Antibody Fv variants against a bacterial CRM domain-containing protein

The target is a bacterial CRM domain-containing protein, possibly a single domain of a longer chain. The site covers a short loop, the start of the helix that follows it, and one face of another helix. The binder is an antibody Fv. All structures and binding effects described here are computed predictions, and none has been measured.

Target sequence: MPLTKNQTRYLRTLAHSLKPVVIVGQSGITKAVLDEIAGSLEHHELIKIKMHDAEREERSAMIKHVLQVTQAELVQVIGRIGIFYRRGEKARITLP

Starting design: VH: QITLKESGPTLVKPTQTLTLTCTFSGFSSANPTIAVSWIRQPPGKALEWLASIWSVNLKYYNPSLKSRLTVTKDTSKNQVVLTMTNMDPVDTATYYCARLYDSHFDYWGQGTLVTVSS VL: DIQMTQSPSSLSTSVGDRVTITCRASQDIRRYFAWYQQKPGKAPKLLIYDATKLQSGVASRFSGSGSGTDFTFTISSLQPEDVATYFCQQGYADPLTFGQGTKLEIK

The predicted pose of the binder on its target:
């Protein structure tokens, strides 16, 4: 289900103090990295991912790949940081 | 059902650019868990992964060869194209197109031998 | 880069014998690991994925075990058609890398 603007704004405020839980190295978005991201989303629902230094187009494609595989929603991109949300089985975050 | 087939020149001169086309069928390149990949094998030597292209045009290259490689896809024709610049005799190898499913190569083309020679 | 080292580099044994080939990764790759068979002039064929899972259509005499850095491939009873080169591969990190191969022959 797509996030509303209000829900996205709410999630951005929650994410402000978070630290990245997944760091994507120069190897990029491998299966191992995708598995770690999926597990982190299930556990935390709202996560930050720090991506390696890459061209804008490569970074955009990495984000799209994560979204397609995990079915997460993109909350925000700040430089090399991507913020993703996916509701888990135990809904830990209540959206407005 | 699932097939991949490589096509392109079998003889290339040093410094020339190699262009290979992989034509595949029996699966969708829009599946996010699947990449179409290029792997080469010099005679009598180990396989070497070259590049992979995923559903959203996400491309990965072997870092040792990245400056020489370009991979693109044409979804309407079920084709993936590899371009490798500045060919050298050490690049003589059989070039394979293969399907990467998650982290392993489950279907392979028959391969095409490319000889780089004056 | 993650190096994959196979042992032995070649092996000659008899039909019906048990064959064991090992592969060592230069770092922990968990179970992102596969075994392939390649006959002369042919493309590789996937045998085992995720270290232990048998690919569909592959004979049950083939098996794989291990995780982390040490992996083992076994043929329980060697058949004449198993003469080939066998390769391991890691799928944990790019560049995806392969072992140098083990050439299997029958005495």
């Amino acid at each position: 289900m797509p996030l509303t603007k209000n829900q996205t704004r709410y999630l951005r405020t929650l994410a402000h103090s978070l630290k990245p839980v997944v760091i994507v190295g120069q190897s990029g978005i491998t299966k191992a990295v995708l598995d770690e991201i999926a597990g982190s989303l299930e556990h935390h629902e709202l996560i930050k991912i720090k991506m390696h230094d890459a061209e804008r187009e490569e970074r955009s494609a990495m984000i799209k790949h994560v979204l397609q595989v995990t079915q997460a929603e993109l909350v925000q991109v700040i430089g090399r940081i991507g913020i993703f949300y996916r509701r888990g089985e135990k809904a830990r975050i209540t959206l407005p | 059902q699932i097939t991949l087939k490589e096509s392109g020149p079998t003889l290339v001169k040093p410094t020339q650019t190699l262009t290979l086309t992989c034509t595949f069928s029996g699966f969708s390149s829009a599946n996010p868990t699947i990449a179409v990949s290029w792997i080469r094998q010099p005679p009598g030597k180990a396989l070497e992964w070259l590049a992979s292209i995923w559903s959203v045009n996400l491309k990965y290259y072997n870092p040792s060869l990245k400056s020489r490689l370009t991979v693109t896809k044409d979804t309407s024709k079920n084709q993936v194209v590899l371009t490798m610049t500045n060919m050298d005799p050490v690049d003589t190898a059989t070039y394979y197109c293969a399907r990467l499913y998650d982290s392993h190569f489950d279907y392979w083309g028959q391969g095409t031998l490319v000889t780089v020679s004056s | 880069d993650i190096q994959m080292t196979q042992s032995p580099s070649s092996l000659s044994t008899s039909v019906g014998d048990r064959v064991t080939i090992t592969c060592r990764a230069s770092q922990d790759i968990r179970r992102y690991f596969a075994w392939y068979q390649q006959k002369p002039g042919k493309a590789p064929k996937l045998l085992i994925y995720d270290a232990t899972k048998l690919q569909s259509g592959v004979a049950s005499r083939f098996s794989g075990s291990g995780s982390g850095t040490d992996f083992t491939f076994t043929i329980s009873s060697l058949q004449p058609e198993d003469v080939a080169t066998y390769f391991c591969q890691q799928g944990y990190a790019d560049p995806l890398t392969f072992g140098q191969g083990t050439k299997l022959e029958i005495k």

Numbering runs sequentially along each chain and follows no antibody scheme. In the starting model, the heavy chain meets the target helix around H65 and reaches across to target I29 and K31, while the light chain lies along the target stretch from S27 to D35. Each mutant is made from the best design so far and compared with it.

Light-chain A93→N leaves predicted binding about the same. This CDR-L3 alanine only grazes target S27 and T30, and asparagine does likewise. Its amide could form hydrogen bonds but finds no steady partner, and alanine is kept.

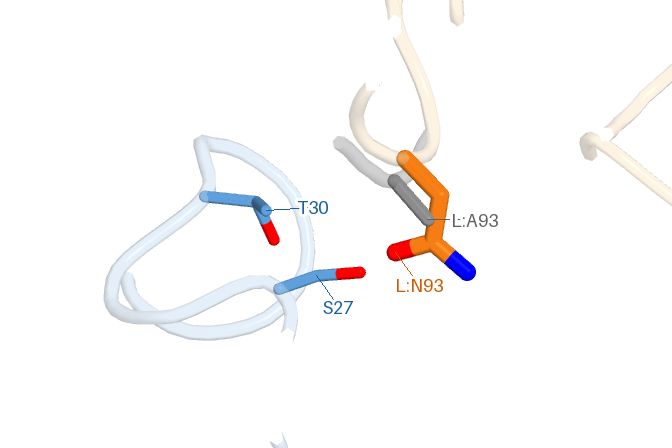
Light-chain A93→N is shown beside target S27 and T30, with the old side chain in gray, the new one in orange and the target residues in blue. Only one of the repeated predictions is pictured each time, with dashes for its possible hydrogen bonds; a bond that most other predictions lack is treated as absent in the text.

Heavy-chain Y60→M makes predicted binding far weaker. The tyrosine, in CDR-H2, rests against target G28 and I29 and hydrogen-bonds to the I29 backbone. With methionine, the complex cannot be modelled reliably. Methionine has neither a flat ring nor a hydroxyl, so it probably cannot hold the target loop in the same way. Tyrosine stays.

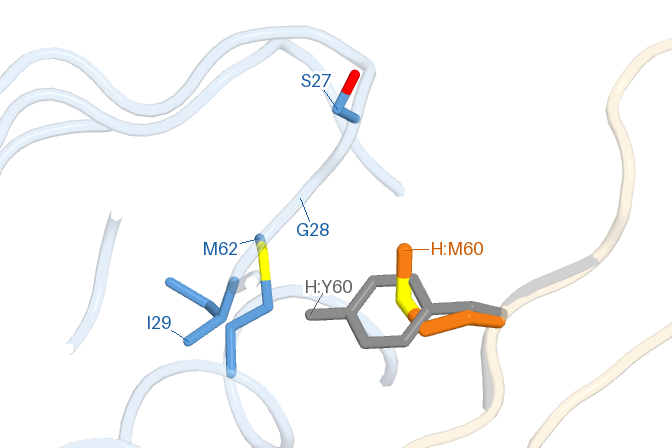
Heavy-chain Y60→M is laid onto the earlier design's pose, with target S27, G28, I29 and M62.

With light-chain Y32→M, predicted binding is also far weaker. This CDR-L1 tyrosine lies against target K31, A32 and D35 and hydrogen-bonds to D35. The mutant has no dependable pose and is dropped. A likely reason is that the ring covers the helix surface while presenting a hydrogen-bond donor to the carboxylate, a combination methionine cannot offer.

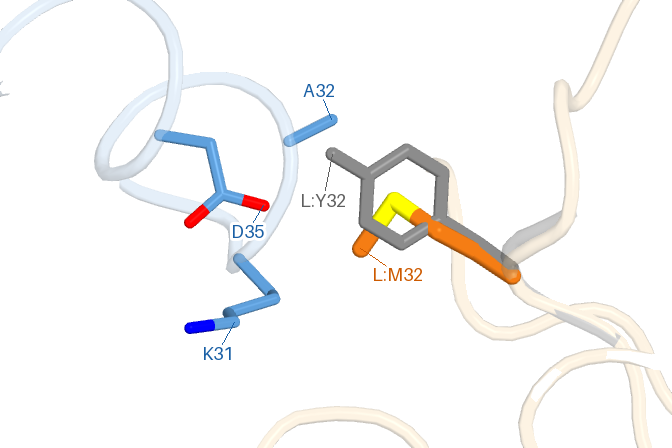
Light-chain Y32→M is laid onto the earlier design's pose, with target K31, A32 and D35.

Light-chain F33→L gives much weaker predicted binding. The phenylalanine, also in CDR-L1, has no lasting contact with the target, yet leucine leaves the binding mode uncertain. Direct contacts do not explain this. The ring may support the loop that positions neighbouring light-chain Y32, and it is retained.

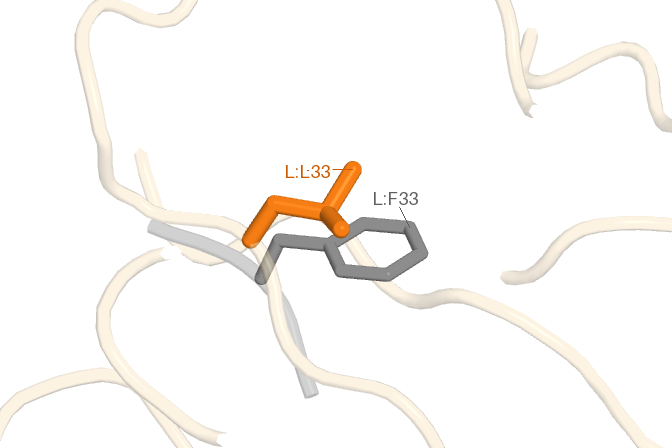
Light-chain F33→L is shown with no target residue close enough to be drawn.

For heavy-chain W54→I, predicted binding is far weaker. The CDR-H2 tryptophan sits against target H65, and the isoleucine mutant cannot be placed with confidence. Isoleucine is still hydrophobic, which suggests that the broad, flat indole matters more than hydrophobicity alone when covering the histidine.

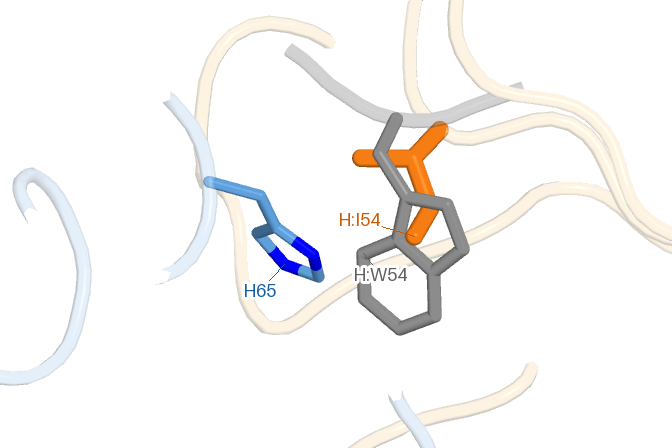
Heavy-chain W54→I is shown with target H65.

Heavy-chain W54→S likewise makes predicted binding far weaker. Serine is small and polar, with little surface to offer target H65, and again no reliable pose emerges. Both replacements are consistent with a need for a large aromatic side chain, so tryptophan remains.

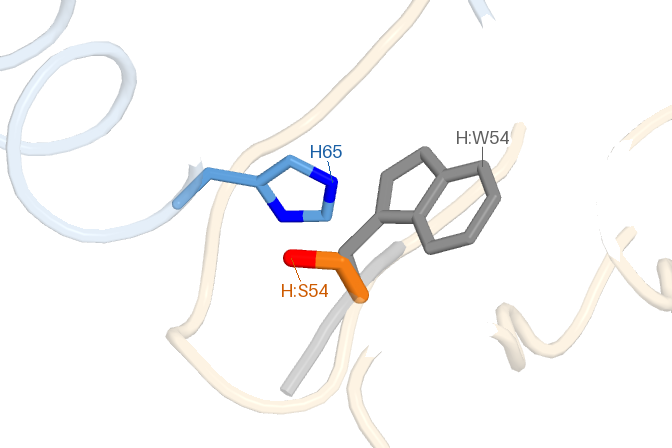
Heavy-chain W54→S is laid onto the earlier design's pose, with target H65.

Heavy-chain V56→Y leads to much weaker predicted binding. This CDR-H2 valine nestles against target K64, H65 and Q68. The mutant's placement is uncertain, but a tyrosine ring is plausibly too large for a position so close to the helix. Valine is kept.

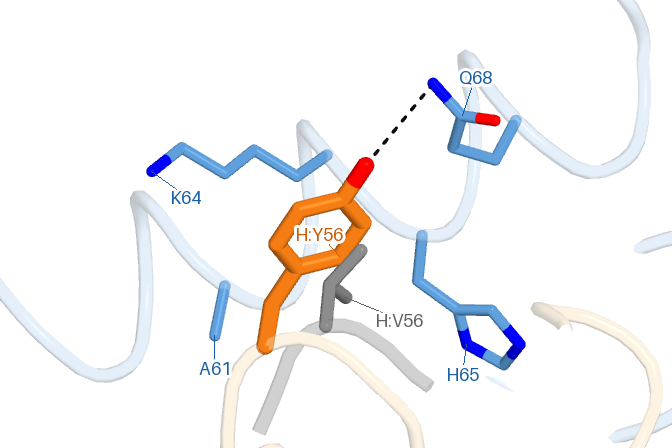
Heavy-chain V56→Y is shown with target A61, K64, H65 and Q68.

With heavy-chain P32→Y, predicted binding is weaker. The proline, in CDR-H1, leans on target Q68, while the tyrosine mutant yields no trustworthy model of the interface. Proline is compact and restricts the backbone, so the edit may both crowd the contact and loosen the loop. It is not carried forward.

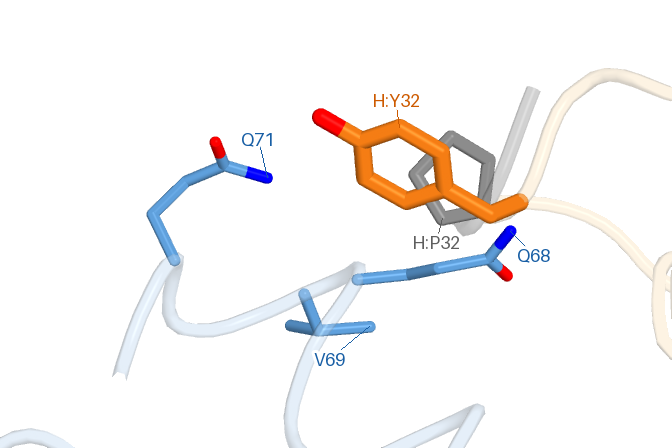
Heavy-chain P32→Y is shown with target Q68, V69 and Q71.

Heavy-chain S55→T makes predicted binding far weaker. The CDR-H2 serine hydrogen-bonds to target Q68. Threonine keeps a hydroxyl, yet the mutant has no well-defined pose. Its extra methyl group may crowd the surroundings or alter the shape of the turn, and serine stays.

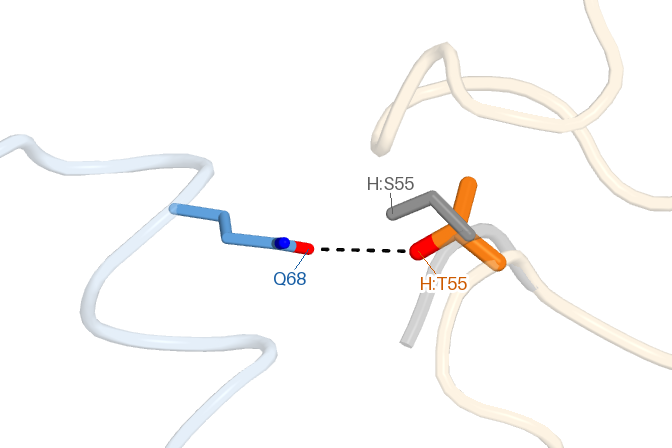
Heavy-chain S55→T is shown with target Q68.

Heavy-chain D102→E makes predicted binding stronger. At this CDR-H3 position, both acids lie against target K31 and form a salt bridge with it. Elsewhere, the backbone of light-chain Y92 loses its hydrogen bond to target T30, so the contacts alone do not account for the gain. Glutamate's extra methylene may let the charges meet with less strain. This mutant becomes the best design so far.

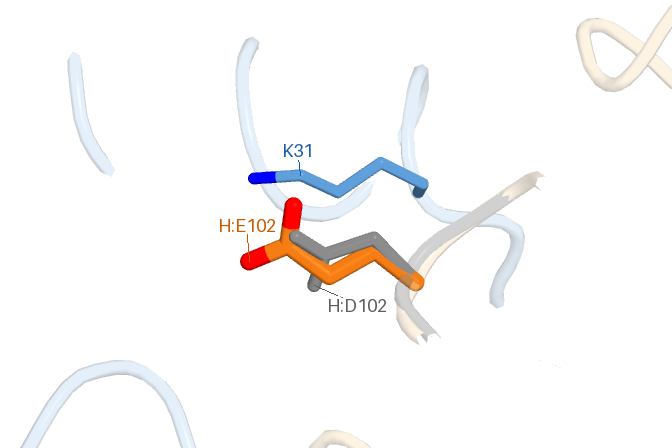
Heavy-chain D102→E is shown with target K31.

With heavy-chain T33→H, predicted binding is far stronger. The CDR-H1 threonine has no steady contact with the target, and histidine only brushes target V69. So light a touch does not explain so large a change. The imidazole may instead help settle the heavy-chain loops against the helix. The edit is carried forward alongside heavy-chain E102.

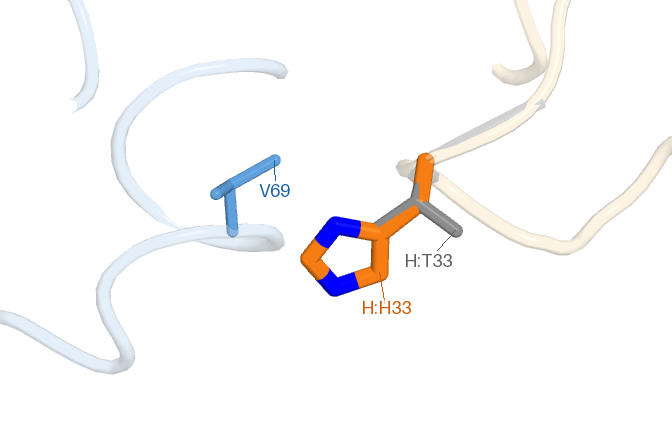
Heavy-chain T33→H is shown with target V69.

Light-chain A93→R gives weaker predicted binding than the best design so far. Like alanine, arginine only skims target S27 and T30, so no lost contact explains the result. Since asparagine is tolerated here, the cost may come from arginine's length or its positive charge near a site that includes target K31. Alanine remains.

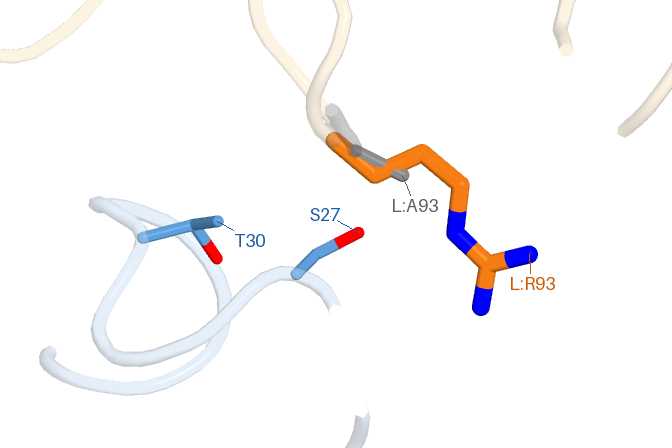
Light-chain A93→R is shown with target S27 and T30.

For light-chain A93→T, predicted binding is essentially unchanged. Threonine turns alanine's glancing contact into a hydrogen bond to target S27. Such a bond may do little more than replace those that the same groups make with water. The edit is not adopted.

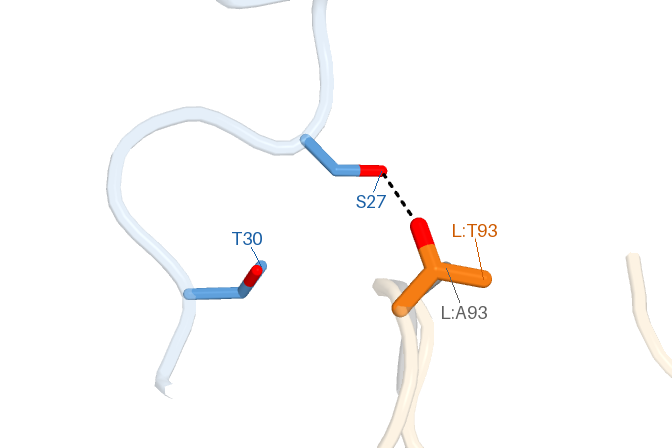
Light-chain A93→T is shown with target S27 and T30.

Heavy-chain P32→H makes predicted binding far weaker. In the best design so far, this proline rests on target Q68 and V69, and its backbone hydrogen-bonds to target H65. Histidine keeps these contacts and adds a hydrogen bond to the target Q68 backbone, so the contacts do not explain the loss. Together with the tyrosine result, it suggests that proline's compactness or rigidity is what counts. Proline is kept.

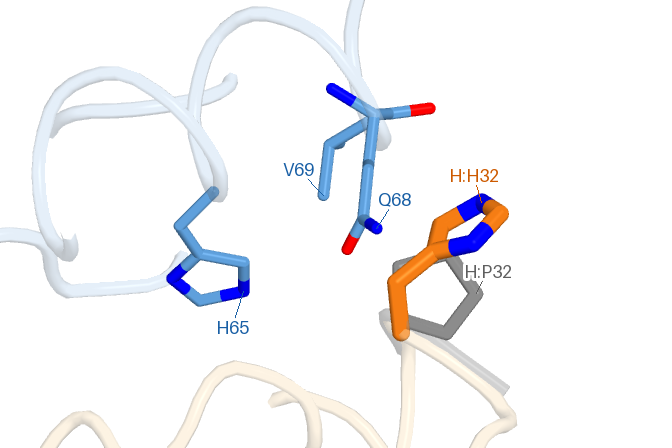
Heavy-chain P32→H is shown with target H65, Q68 and V69.

With heavy-chain S55→R, predicted binding is much weaker. Arginine still hydrogen-bonds to target Q68 and also lies against it, so there is no missing contact to blame. Threonine and arginine are both bigger than serine, which points to a position with little tolerance for bulk. Serine is retained.

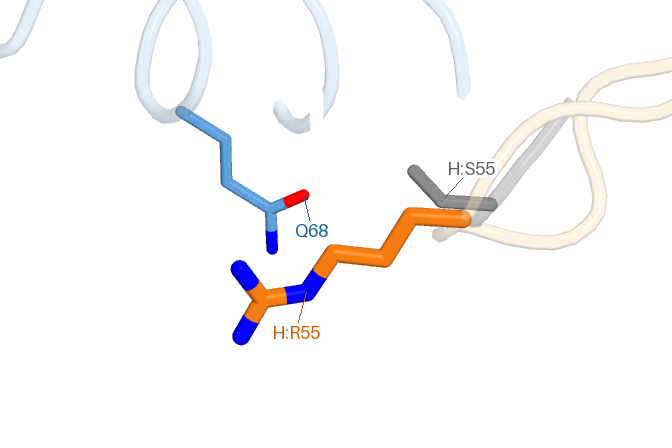
Heavy-chain S55→R is shown with target Q68.

Heavy-chain V56→I results in weaker predicted binding. Valine now sits against target A61, K64 and H65, and isoleucine meets the same residues. As with tyrosine, size is the likely problem, since even an added methylene could push a close-fitting loop away from the helix. Valine stays.

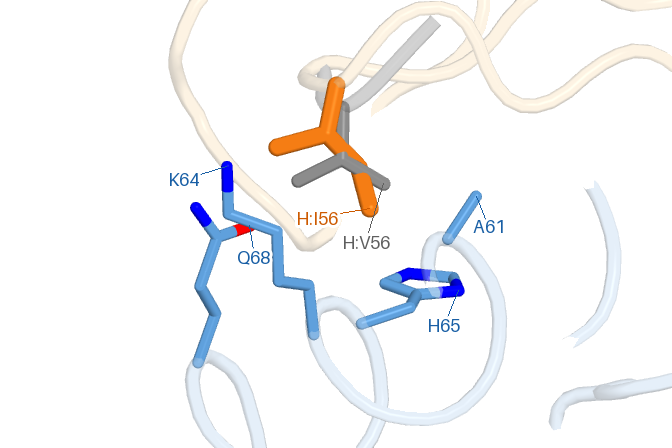
Heavy-chain V56→I is shown with target A61, K64, H65 and Q68.

Light-chain D94→N gives stronger predicted binding. The CDR-L3 aspartate lies against target S27 and hydrogen-bonds to it through its own backbone. Asparagine preserves this and adds a side-chain hydrogen bond to the S27 backbone. An amide can donate to a backbone carbonyl where a carboxylate cannot, which probably explains the gain, although removing the charge may also help. The edit is kept.

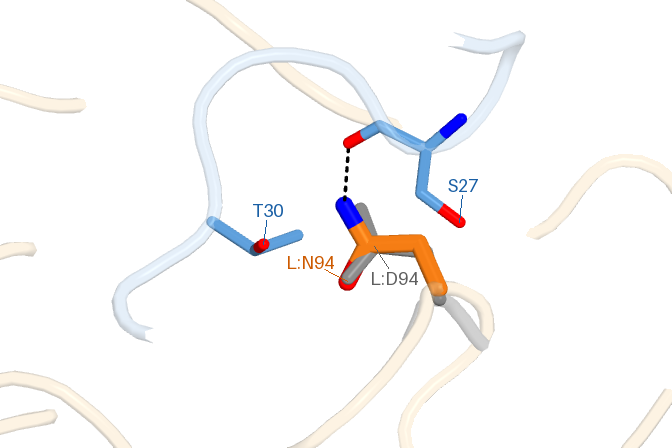
Light-chain D94→N is shown with target S27 and T30.

The best design overall combines heavy-chain T33→H/D102→E with light-chain D94→N. Its predicted binding is far stronger than that of the starting design, and its interface is modelled with confidence.

Final design: VH: QITLKESGPTLVKPTQTLTLTCTFSGFSSANPHIAVSWIRQPPGKALEWLASIWSVNLKYYNPSLKSRLTVTKDTSKNQVVLTMTNMDPVDTATYYCARLYESHFDYWGQGTLVTVSS VL: DIQMTQSPSSLSTSVGDRVTITCRASQDIRRYFAWYQQKPGKAPKLLIYDATKLQSGVASRFSGSGSGTDFTFTISSLQPEDVATYFCQQGYANPLTFGQGTKLEIK

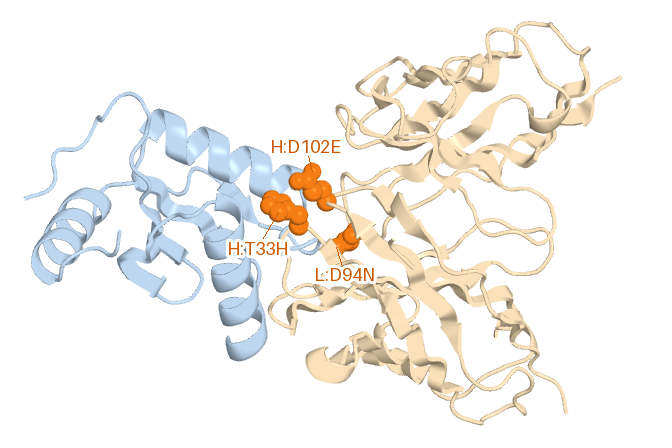
The whole final complex is shown with the target in pale blue, the binder in pale orange and the side chains that differ from the start as orange spheres.

Along the target helix from A61 to V69, the predictions favor a close fit from the heavy chain. That means the large aromatic W54 against target H65, compact side chains at heavy-chain P32 and V56, and the small hydroxyl-bearing heavy-chain S55 for target Q68. Heavy-chain L58 adds nonpolar contact with target A61, M62 and H65, though no mutant tests it. Histidine is strongly preferred to threonine at heavy-chain position 33, despite making little direct contact.

At the target loop and the adjoining helix, the predictions favor tyrosines that both cover surface and form hydrogen bonds, with heavy-chain Y60 reaching the target I29 backbone and light-chain Y32 reaching target D35. They also favor glutamate at heavy-chain position 102 for target K31, and a neutral amide at light-chain position 94 for the target S27 backbone. Light-chain position 93 accepts alanine, asparagine or threonine, but arginine is best avoided. The predictions also argue against enlarging heavy-chain P32, S55 or V56, and against removing the aromatic rings at heavy-chain W54 and Y60 or light-chain Y32 and F33.